Researcher: The target is a bacterial RimM N-terminal domain-containing protein: MTNNNLFLLGVLGKPHALNGFLYLNQDIYFRSFDLTGINVFINGKNFKIQKFKTHLKNRYLIKFEGFDSISDIETFRNQNIYITSEQINTFISNGLPWPGFFIGKKLNNKYLVKNYFYADNLVYLTLDSDHEAVIPFNDIFFEYKNNELNLINFDLV

The starting design is an 87-residue helical minibinder: SQREKNREIFRLLVRAHFYYFIDRAEDVLEAGSPNAEEKIEELYEEMLRKILRAQVKLFGEDNLPFTDEEILEMIDELFERYLRELN

Computed backbone of the complex, before any changes:
């Protein structure tokens, strides 16, 4: 597999306690998902998440199968964890996948997805054609079906 | 009515462009740029040009849902809301 199929899910923090948990600093989108059982890549190697849980109000902990002690996990500290494009349907919220899967792709054969951002508890895409546009990432302007994201209610003349 | 639908759609787009401006302005402030005020003024002008052009491109010059004055009022209201929520 080439690296163009890997997408940054988050960054591992420091170990927590002595039994293989680390803090996870993930994209806001992934905070609403239970990541238990998901496969991720760290430095090109595949690992399965054994347990994912909240710790206190706004902190998150992750533990990998086969890594049960603090000495087993010291090399994970500060490492990026990635998901693949084949996992797109695992990460659906309100009928739409994580928008990061679409960066660099053209919607409706016309609009290049440049980036996304969060504001006011909402997600927005920036699109480029002959004019840059900013669109709320929701089911008013987008539909996802048959593994394809399409822009609706928006057609530049 | 179609006019009311077009106004609701475009209101959402004005809001989206406003929050893009805010996101970029916050980046300028976080970077500690010495000319931050000038950069933010340029971003505001860019936002306004994009909004005005987007309305024409979506609806055509003969069917604009909002006047320039109404768009500026919407942006002012969004600023007031944003500032209230910071406090």
């Amino acid at each position: 597999m080439t690296n163009n199929n890997l997408f940054l899910l988050g960054v591992l923090g420091k170990p927590h306690a002595l039994n293989g948990f680390l803090y996870l600093n993930q994209d806001i989108y992934f905070r609403s998902f239970d990541l238990t059982g998901i496969n991720v890549f760290i430095n090109g190697k595949n690992f399965k998440i054994q347990k994912f849980k909240t710790h206190l109000k706004n902190r998150y902990l992750i533990k990998f199968e086969g890594f049960d002690s603090i000495s087993d996990i010291e090399t994970f500290r500060n490492q990026n964890i990635y998901i693949t494009s084949e996992q797109i349907n695992t990460f659906i919220s309100n009928g739409l996948p994580w928008p990061g899967f679409f960066i660099g792709k053209k919607l409706n054969n016309k609009y290049l997805v440049k980036n996304y951002f969060y504001a006011d508890n909402l997600v927005y895409l920036t699109l480029d054609s002959d004019h840059e546009a900013v669109i709320p990432f929701n089911d008013i302007f987008f539909e996802y079906k048959n593994n394809e994201l399409n822009l609706i209610n928006f057609d530049l003349v | 009515s179609q006019r009311e639908k077009n106004r609701e759609i475009f209101r959402l787009l004005v809001r989206a462009h406003f929050y893009y401006f805010i996101d970029r302005a916050e980046d300028v402030l976080e970077a500690g740029s010495p000319n931050a005020e000038e950069k933010i003024e340029e971003l505001y002008e860019e936002m306004l040009r994009k909004i005005l052009r987007a309305q024409v491109k979506l609806f055509g010059e003969d069917n604009l849902p909002f006047t320039d004055e109404e768009i500026l009022e919407m942006i002012d209201e969004l600023f007031e809301r944003y500032l209230r929520e910071l406090n």

Where do they meet?

Modeller: The site spans target strands carrying Phe117, Tyr124 and Val134, and loops carrying Asp120, His131, Glu132, Phe141 and Phe154. The binder's first two helices make most of the contacts. All structures and binding effects here are computed, not measured.

Researcher: The first candidate swaps binder residues Ala16→Leu and Glu85→Ala. Ala16 sits against the target's Tyr124, Val134, Ile135 and Pro136, and Glu85 is near its Asp120. Is binding predicted to weaken?

Modeller: Yes, greatly, and no reliable pose emerges. Leucine may be too large for that space, though the swaps can't be separated.

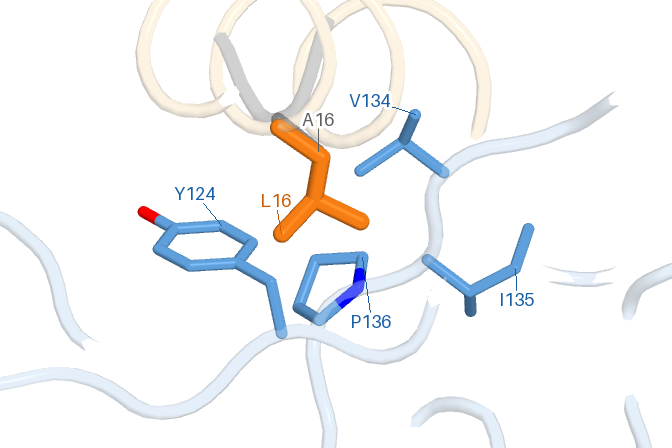
Ala16→Leu overlaid on the parent pose by target Tyr124, Val134 and Pro136, with the old side chain gray, the new orange and target residues blue. Each close-up shows one of several predicted models, with close polar atoms joined by dashes; the text counts only contacts that most of the models share.

Researcher: Take Ala16→Glu with Lys57→Arg. Binder Lys57, in helix 2, pairs with target Asp130 and touches His131, Leu156 and Val157. Is the predicted effect on affinity positive, negative or null?

Modeller: Strongly negative, again without a dependable pose. Arginine keeps the charge, so I suspect the glutamate, which adds bulk and charge among largely nonpolar neighbours.

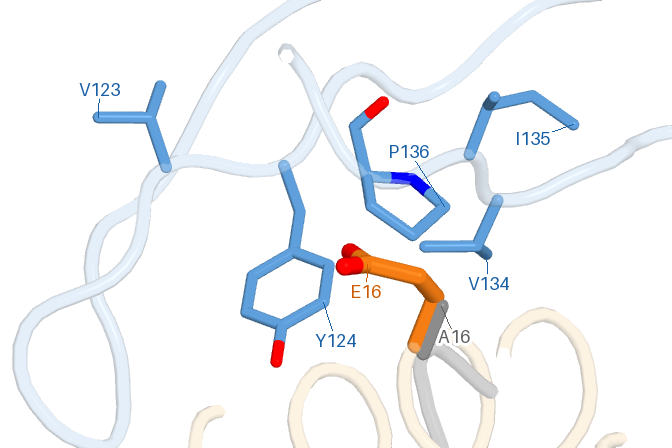
Ala16→Glu overlaid on the parent pose, beside target Tyr124, Val134 and Ile135.

Researcher: In helix 1, His17 rests on target Ala133 and Val134, while Ala54 in helix 2 grazes His131. Is His17→Lys with Ala54→Trp expected to bind worse?

Modeller: No, better, and it becomes the parent sequence. Lys17 hydrogen-bonds to the backbone of His131 and Glu132 and forms a salt bridge with Glu132. Trp54 covers His131, Ala133 and Ile135, plausibly filling space alanine leaves empty. Either swap could be responsible.

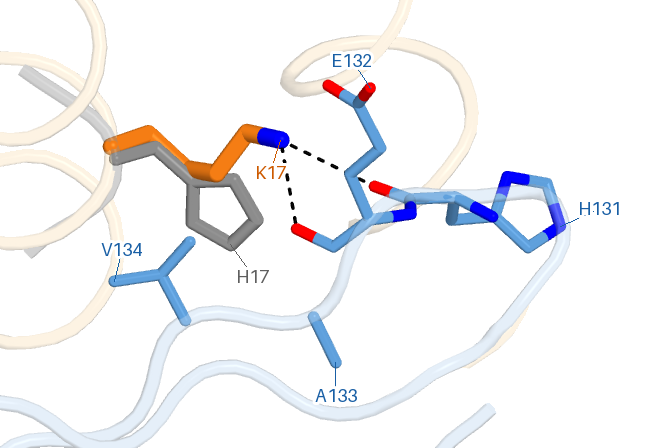
His17→Lys beside target His131, Glu132, Ala133 and Val134.

Researcher: Binder Asp23 touches target Phe117, and Leu52 has no lasting target contact. Where does Asp23→Lys with Leu52→Ala land in the predictions?

Modeller: Above the parent sequence, so both swaps carry forward. Lys23 still touches Phe117 and Ala52 stays clear of the target, so the contacts don't explain the gain. Lysine may suit an aromatic ring on an acidic surface better.

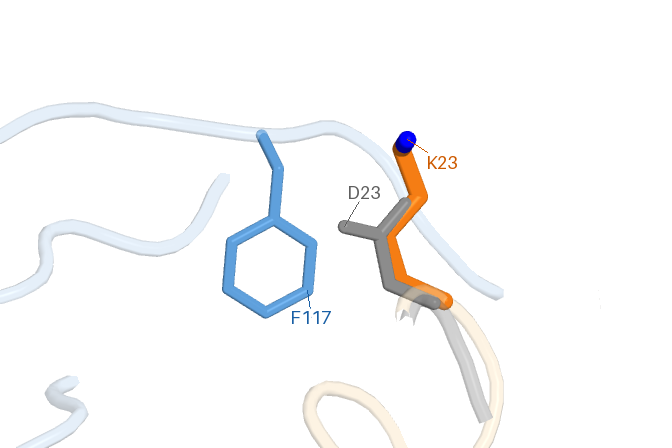
Asp23→Lys beside target Phe117.

Researcher: Binder Tyr19 lies on target Ala119, Asp120 and Tyr124, and Tyr20 on Phe117, Thr126 and Val134. Rank Tyr19→Met with Tyr20→Asp against the parent sequence.

Modeller: The parent is predicted to bind more strongly. Met19 keeps the same neighbours, but Asp20 loses Thr126 and sits near Glu132, probably repelling it. Binder Arg81 also loses its salt bridge to Asp120.

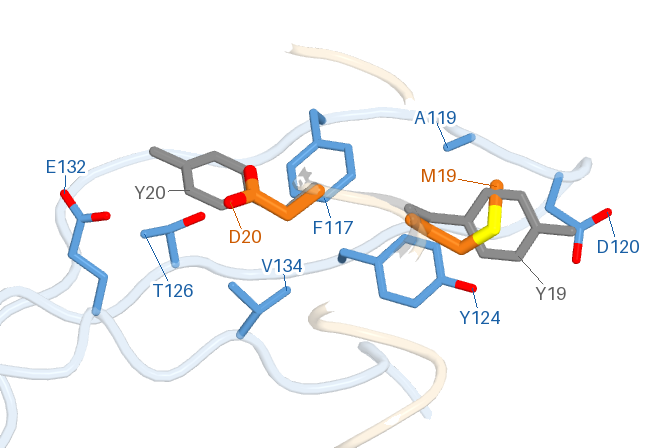
Tyr19→Met and Tyr20→Asp with target Phe117, Tyr124, Thr126 and Glu132.

Researcher: Binder Leu13 contacts target Phe141 and Phe154, and Trp54 now lies over His131, Ala133 and Val134. Does Leu13→Gln with Trp54→Leu undermine the parent sequence's predicted binding?

Modeller: Yes, severely. Gln13 leaves both phenylalanines and hydrogen-bonds to the Val134 backbone, Leu54 moves to Val157, and Lys17 loses its backbone hydrogen bonds. A polar amide is probably a poor partner for that aromatic patch.

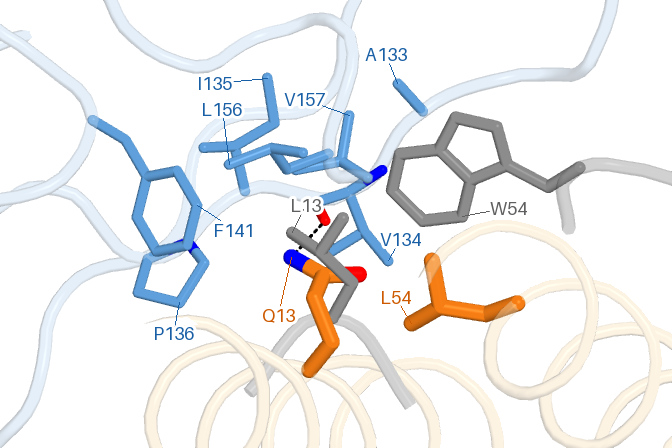
Leu13→Gln and Trp54→Leu with target Val134, Phe141 and Val157.

Researcher: Consider Lys17→Arg, Tyr20→Gln, Ile51→Val and Trp54→Ala. Binder Lys17, Tyr20 and Trp54 all touch target Val134, with Lys17 also bonding to the His131 and Glu132 backbone. Ile51 has no regular contact. Does modelled binding weaken?

Modeller: Yes, and the binder shifts. Arg17 hydrogen-bonds to the Val134 backbone instead, Gln20 bonds to Glu132's backbone but leaves Phe117 and Thr126, and neither Val51 nor Ala54 engages the target. Removing both rings may loosen the fit.

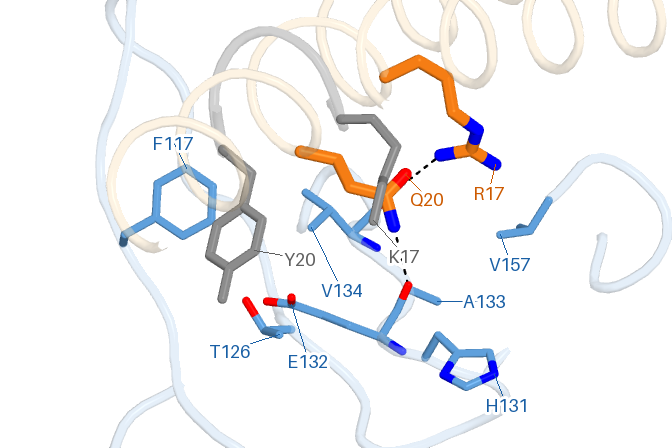
Tyr20→Gln and Lys17→Arg with target Phe117, Glu132 and Val134.

Researcher: Binder Leu58 touches target Phe154 and Leu156, one turn from where Trp54 covers His131. Which way do Trp54→Phe and Leu58→Tyr move predicted affinity?

Modeller: Down. Phe54 trades tryptophan's partners for Phe154, while Tyr58 only brushes Asn153, Phe154 and Asp155. The new rings may fit less snugly than the pair they replace.

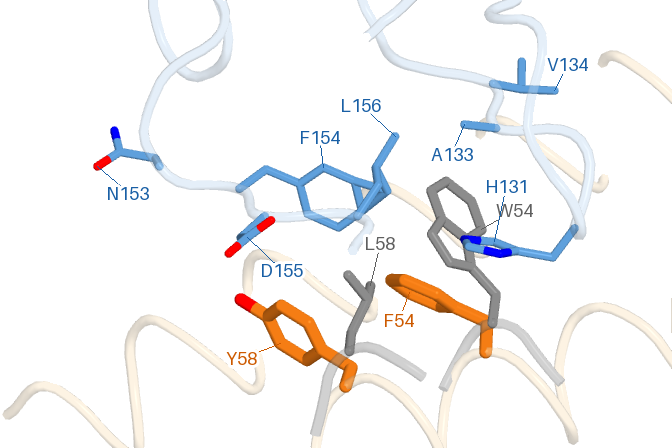
Trp54→Phe and Leu58→Tyr with target His131, Phe154 and Leu156.

Researcher: Binder Ile9 leans on target Phe141, and Tyr19 on Ala119, Asp120 and Tyr124. Is Ile9→Leu with Tyr19→Ile a worse binder in the predictions?

Modeller: Yes, far worse, with no convincing pose. The swap at 9 is conservative, so I suspect that short, branched isoleucine can't cover the surface Tyr19 does.

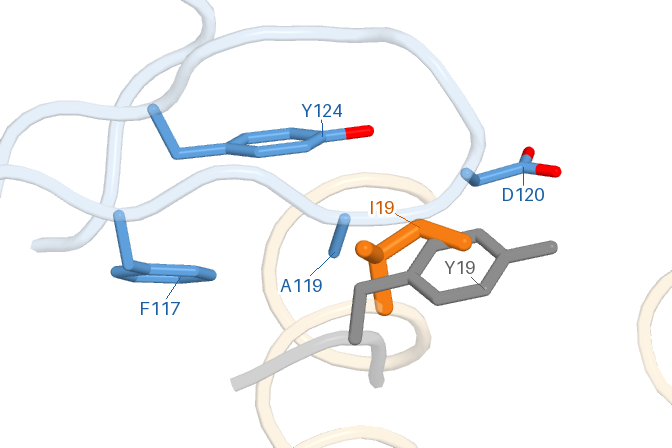
Tyr19→Ile with target Ala119, Asp120 and Tyr124.

Researcher: This candidate has Ala16→Trp, Tyr19→Lys, Trp54→Asn and Lys57→Thr. Binder Ala16 and Tyr19 both meet target Tyr124, while Trp54 and Lys57 both meet His131. Where is it predicted to land?

Modeller: Far below the parent sequence, with no trustworthy pose. Blame can't be assigned, but every candidate enlarging Ala16 has this result, which suggests little room there.

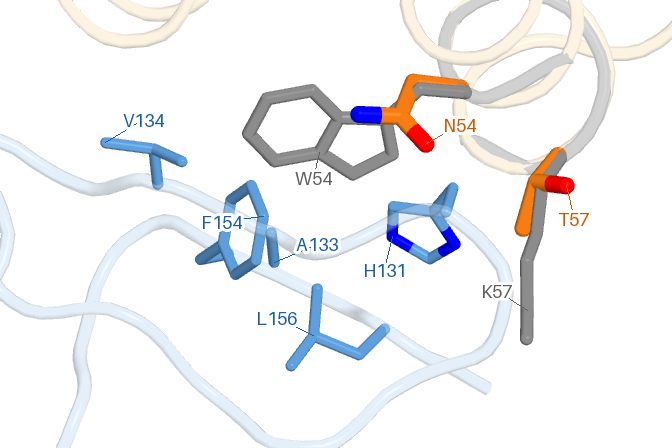
Trp54→Asn and Lys57→Thr overlaid on the parent pose, near target His131, Ala133 and Leu156.

Researcher: Binder Lys50 forms a salt bridge with target Glu132, beside Trp54's contacts with His131, Ala133 and Val134. Which is predicted to bind more strongly, the parent sequence or Lys50→Gln with Trp54→Leu?

Modeller: They look equivalent, and the parent stays. Gln50 only skims Glu132 and Leu54 settles on Phe154. New hydrogen bonds, from binder Lys5 to Asn153 and Tyr20 to Glu132, may offset the losses. So tryptophan seems replaceable, which points to Leu13→Gln as the likelier problem in the other Leu54 candidate.

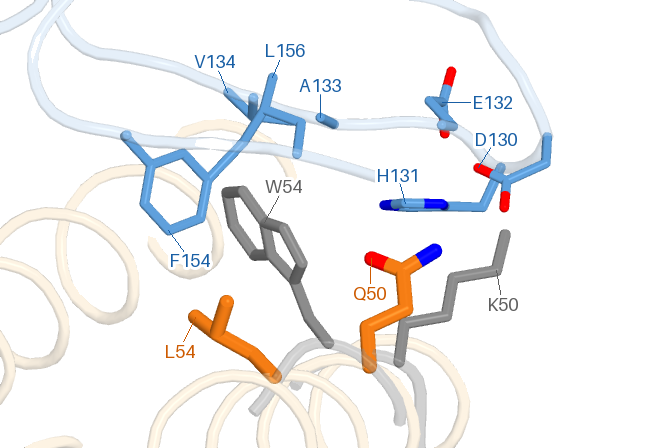
Trp54→Leu and Lys50→Gln with target His131, Glu132 and Phe154.

Researcher: Back to the binder's tyrosines, which span target Tyr124, Phe117 and Thr126. Does Tyr19→Phe with Tyr20→Asn undercut predicted binding?

Modeller: Yes, heavily, and the pose moves. Phe19 keeps its neighbours and adds Phe117, but Asn20 holds only Val134, and Lys17 loses its backbone bonds. The missing ring at 20 is the likelier cause, consistent with the aspartate and glutamine candidates.

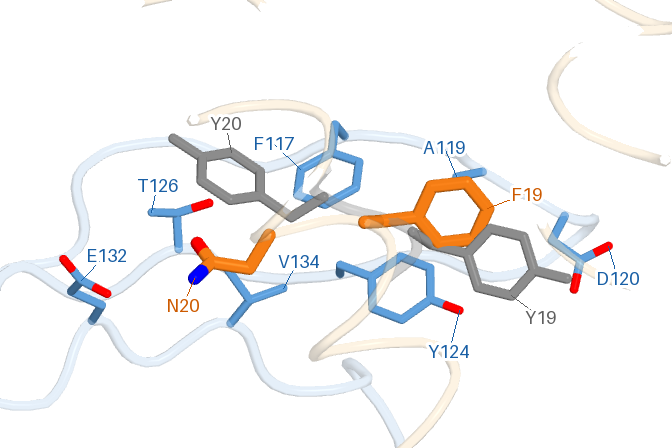
Tyr19→Phe and Tyr20→Asn with target Phe117, Tyr124 and Val134.

Researcher: Take Tyr19→Ile with Lys23→Met, where binder Tyr19 reaches target Ala119, Asp120 and Tyr124, and Lys23 touches Phe117. Is binding expected to weaken?

Modeller: Yes, sharply. Met23 stays on Phe117, but Ile19 retains only Tyr124. Both Ile19 candidates fare very poorly, suggesting this position needs more reach.

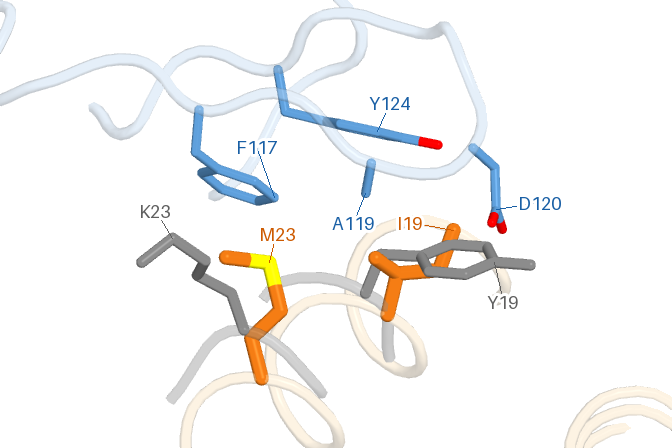
Tyr19→Ile and Lys23→Met with target Phe117, Ala119 and Tyr124.

Researcher: Lys23→Asp and Trp54→Ala restore starting residues where the binder meets target Phe117 and His131. What is the predicted effect on affinity?

Modeller: Strongly negative. Asp23 still touches Phe117, but Ala54 makes no lasting contact and Lys17 slips off Val134. Lost packing and added negative charge may both matter.

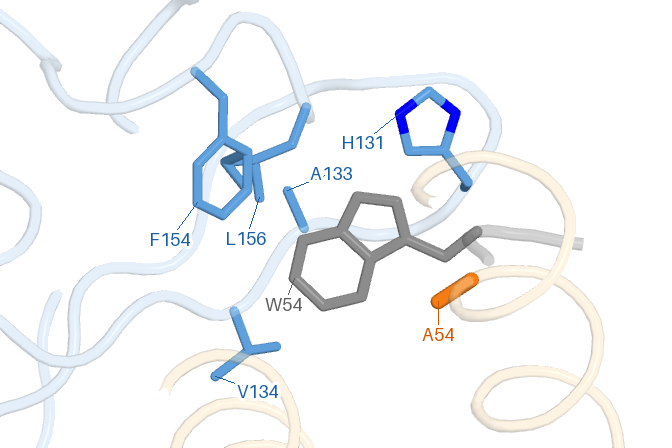
Trp54→Ala with target His131, Ala133 and Val134.

Researcher: Consider Ile9→Met, Lys50→Asp, Arg53→Tyr and Arg81→Lys. Binder Ile9 touches target Phe141, Lys50 pairs with Glu132, Arg53 has no persistent contact, and Arg81 in helix 3 pairs with Asp120. Is this candidate predicted to bind worse?

Modeller: No, better, and it becomes the parent sequence. Asp50 hydrogen-bonds to His131 and Tyr53 rests against it. Met9 adds Asn153, Lys81 keeps the Asp120 salt bridge, and Tyr20 gains a hydrogen bond to Glu132. Surrounding His131 may outweigh the lost salt bridges to Glu132, though no swap is isolated.

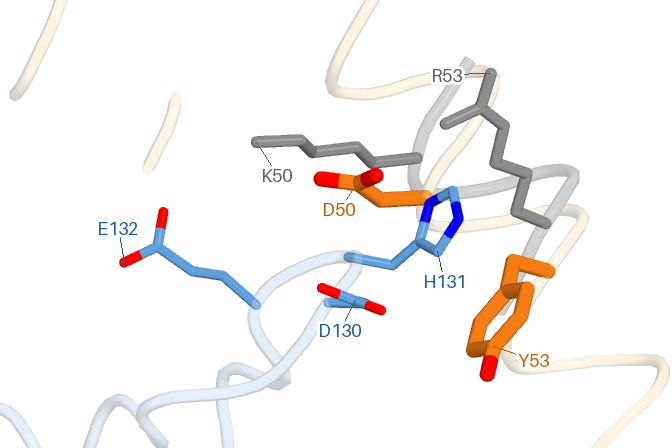
Lys50→Asp and Arg53→Tyr with target Asp130, His131 and Glu132.

Researcher: Now Lys23→Phe, Asp50→Lys, Tyr53→Lys and Lys81→Asp. Binder Lys23 touches target Phe117, Asp50 and Tyr53 hold His131, and Lys81 pairs with Asp120. Where do the predictions place it?

Modeller: Below the parent sequence. Phe23 keeps Phe117 and Lys50 regains the Glu132 salt bridge, but Lys53 scarcely reaches His131 and Asp81 lets go of Asp120. Those losses probably outweigh the restored charge pair.

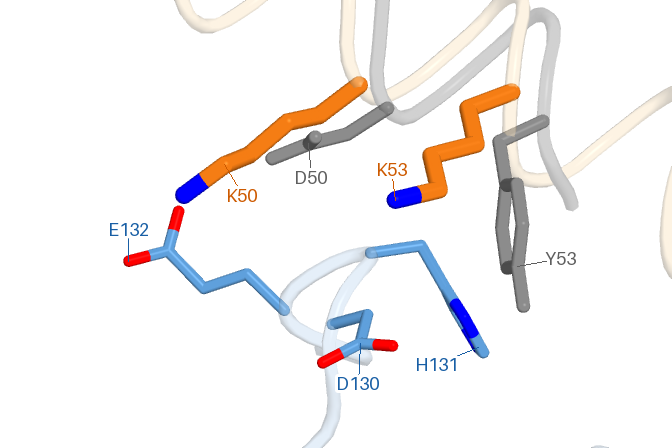
Asp50→Lys and Tyr53→Lys with target Asp130, His131 and Glu132.

Researcher: Binder Leu13 nestles against target Ile135, Phe141 and Phe154, and Glu85 sits near the like-charged Asp120. How does Leu13→Gly with Glu85→Lys rank against the parent sequence?

Modeller: The parent is predicted to bind far more strongly. Lys85 forms a salt bridge with Asp120, but Gly13 loses all of leucine's contacts. Glycine probably leaves a cavity and may destabilize the helix.

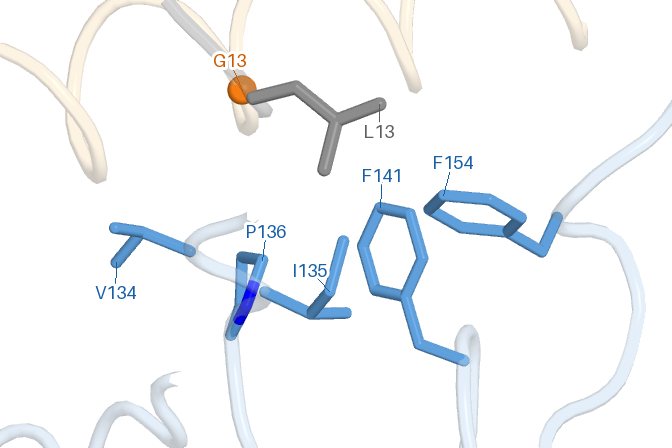
Leu13→Gly with target Ile135, Phe141 and Phe154.

Researcher: Which design is best overall?

Modeller: The one carrying Ile9→Met, His17→Lys, Asp23→Lys, Lys50→Asp, Leu52→Ala, Arg53→Tyr, Ala54→Trp and Arg81→Lys. It is predicted to bind far better than the start, with a confidently modelled interface: SQREKNREMFRLLVRAKFYYFIKRAEDVLEAGSPNAEEKIEELYEEMLRDIAYWQVKLFGEDNLPFTDEEILEMIDELFEKYLRELN

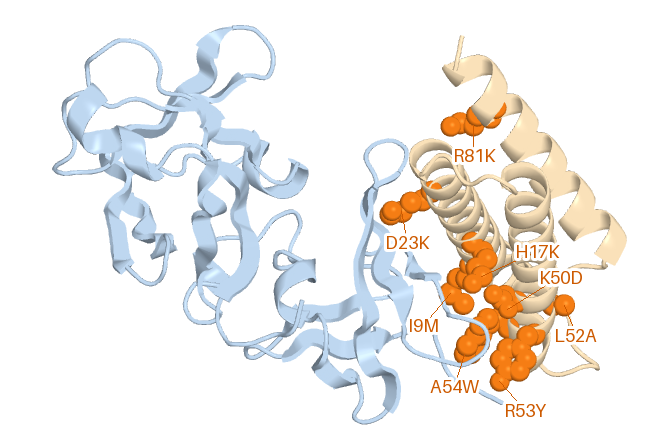
The final complex, with the target pale blue, the binder pale orange and side chains that differ from the start as orange spheres.

Researcher: What does this target want from a binder?

Modeller: Allowing that the swaps come in groups, the predictions favor a close-fitting helix 1: leucine at 13 against target Phe141 and Phe154, small alanine at 16, and tyrosines at 19 and 20 across the strands. Lysine suits 17, by the Glu132 backbone, and 23, by Phe117.

In helix 2 they favor Asp50, Tyr53 and Trp54 around target His131, though leucine can serve at 54 in one setting, and Leu58 on Phe154. A positive side chain at 81 complements Asp120.

They disfavor bulk at 16, glycine or glutamine at 13, isoleucine at 19, smaller polar residues at 20, and giving up nonpolar packing to gain a salt bridge.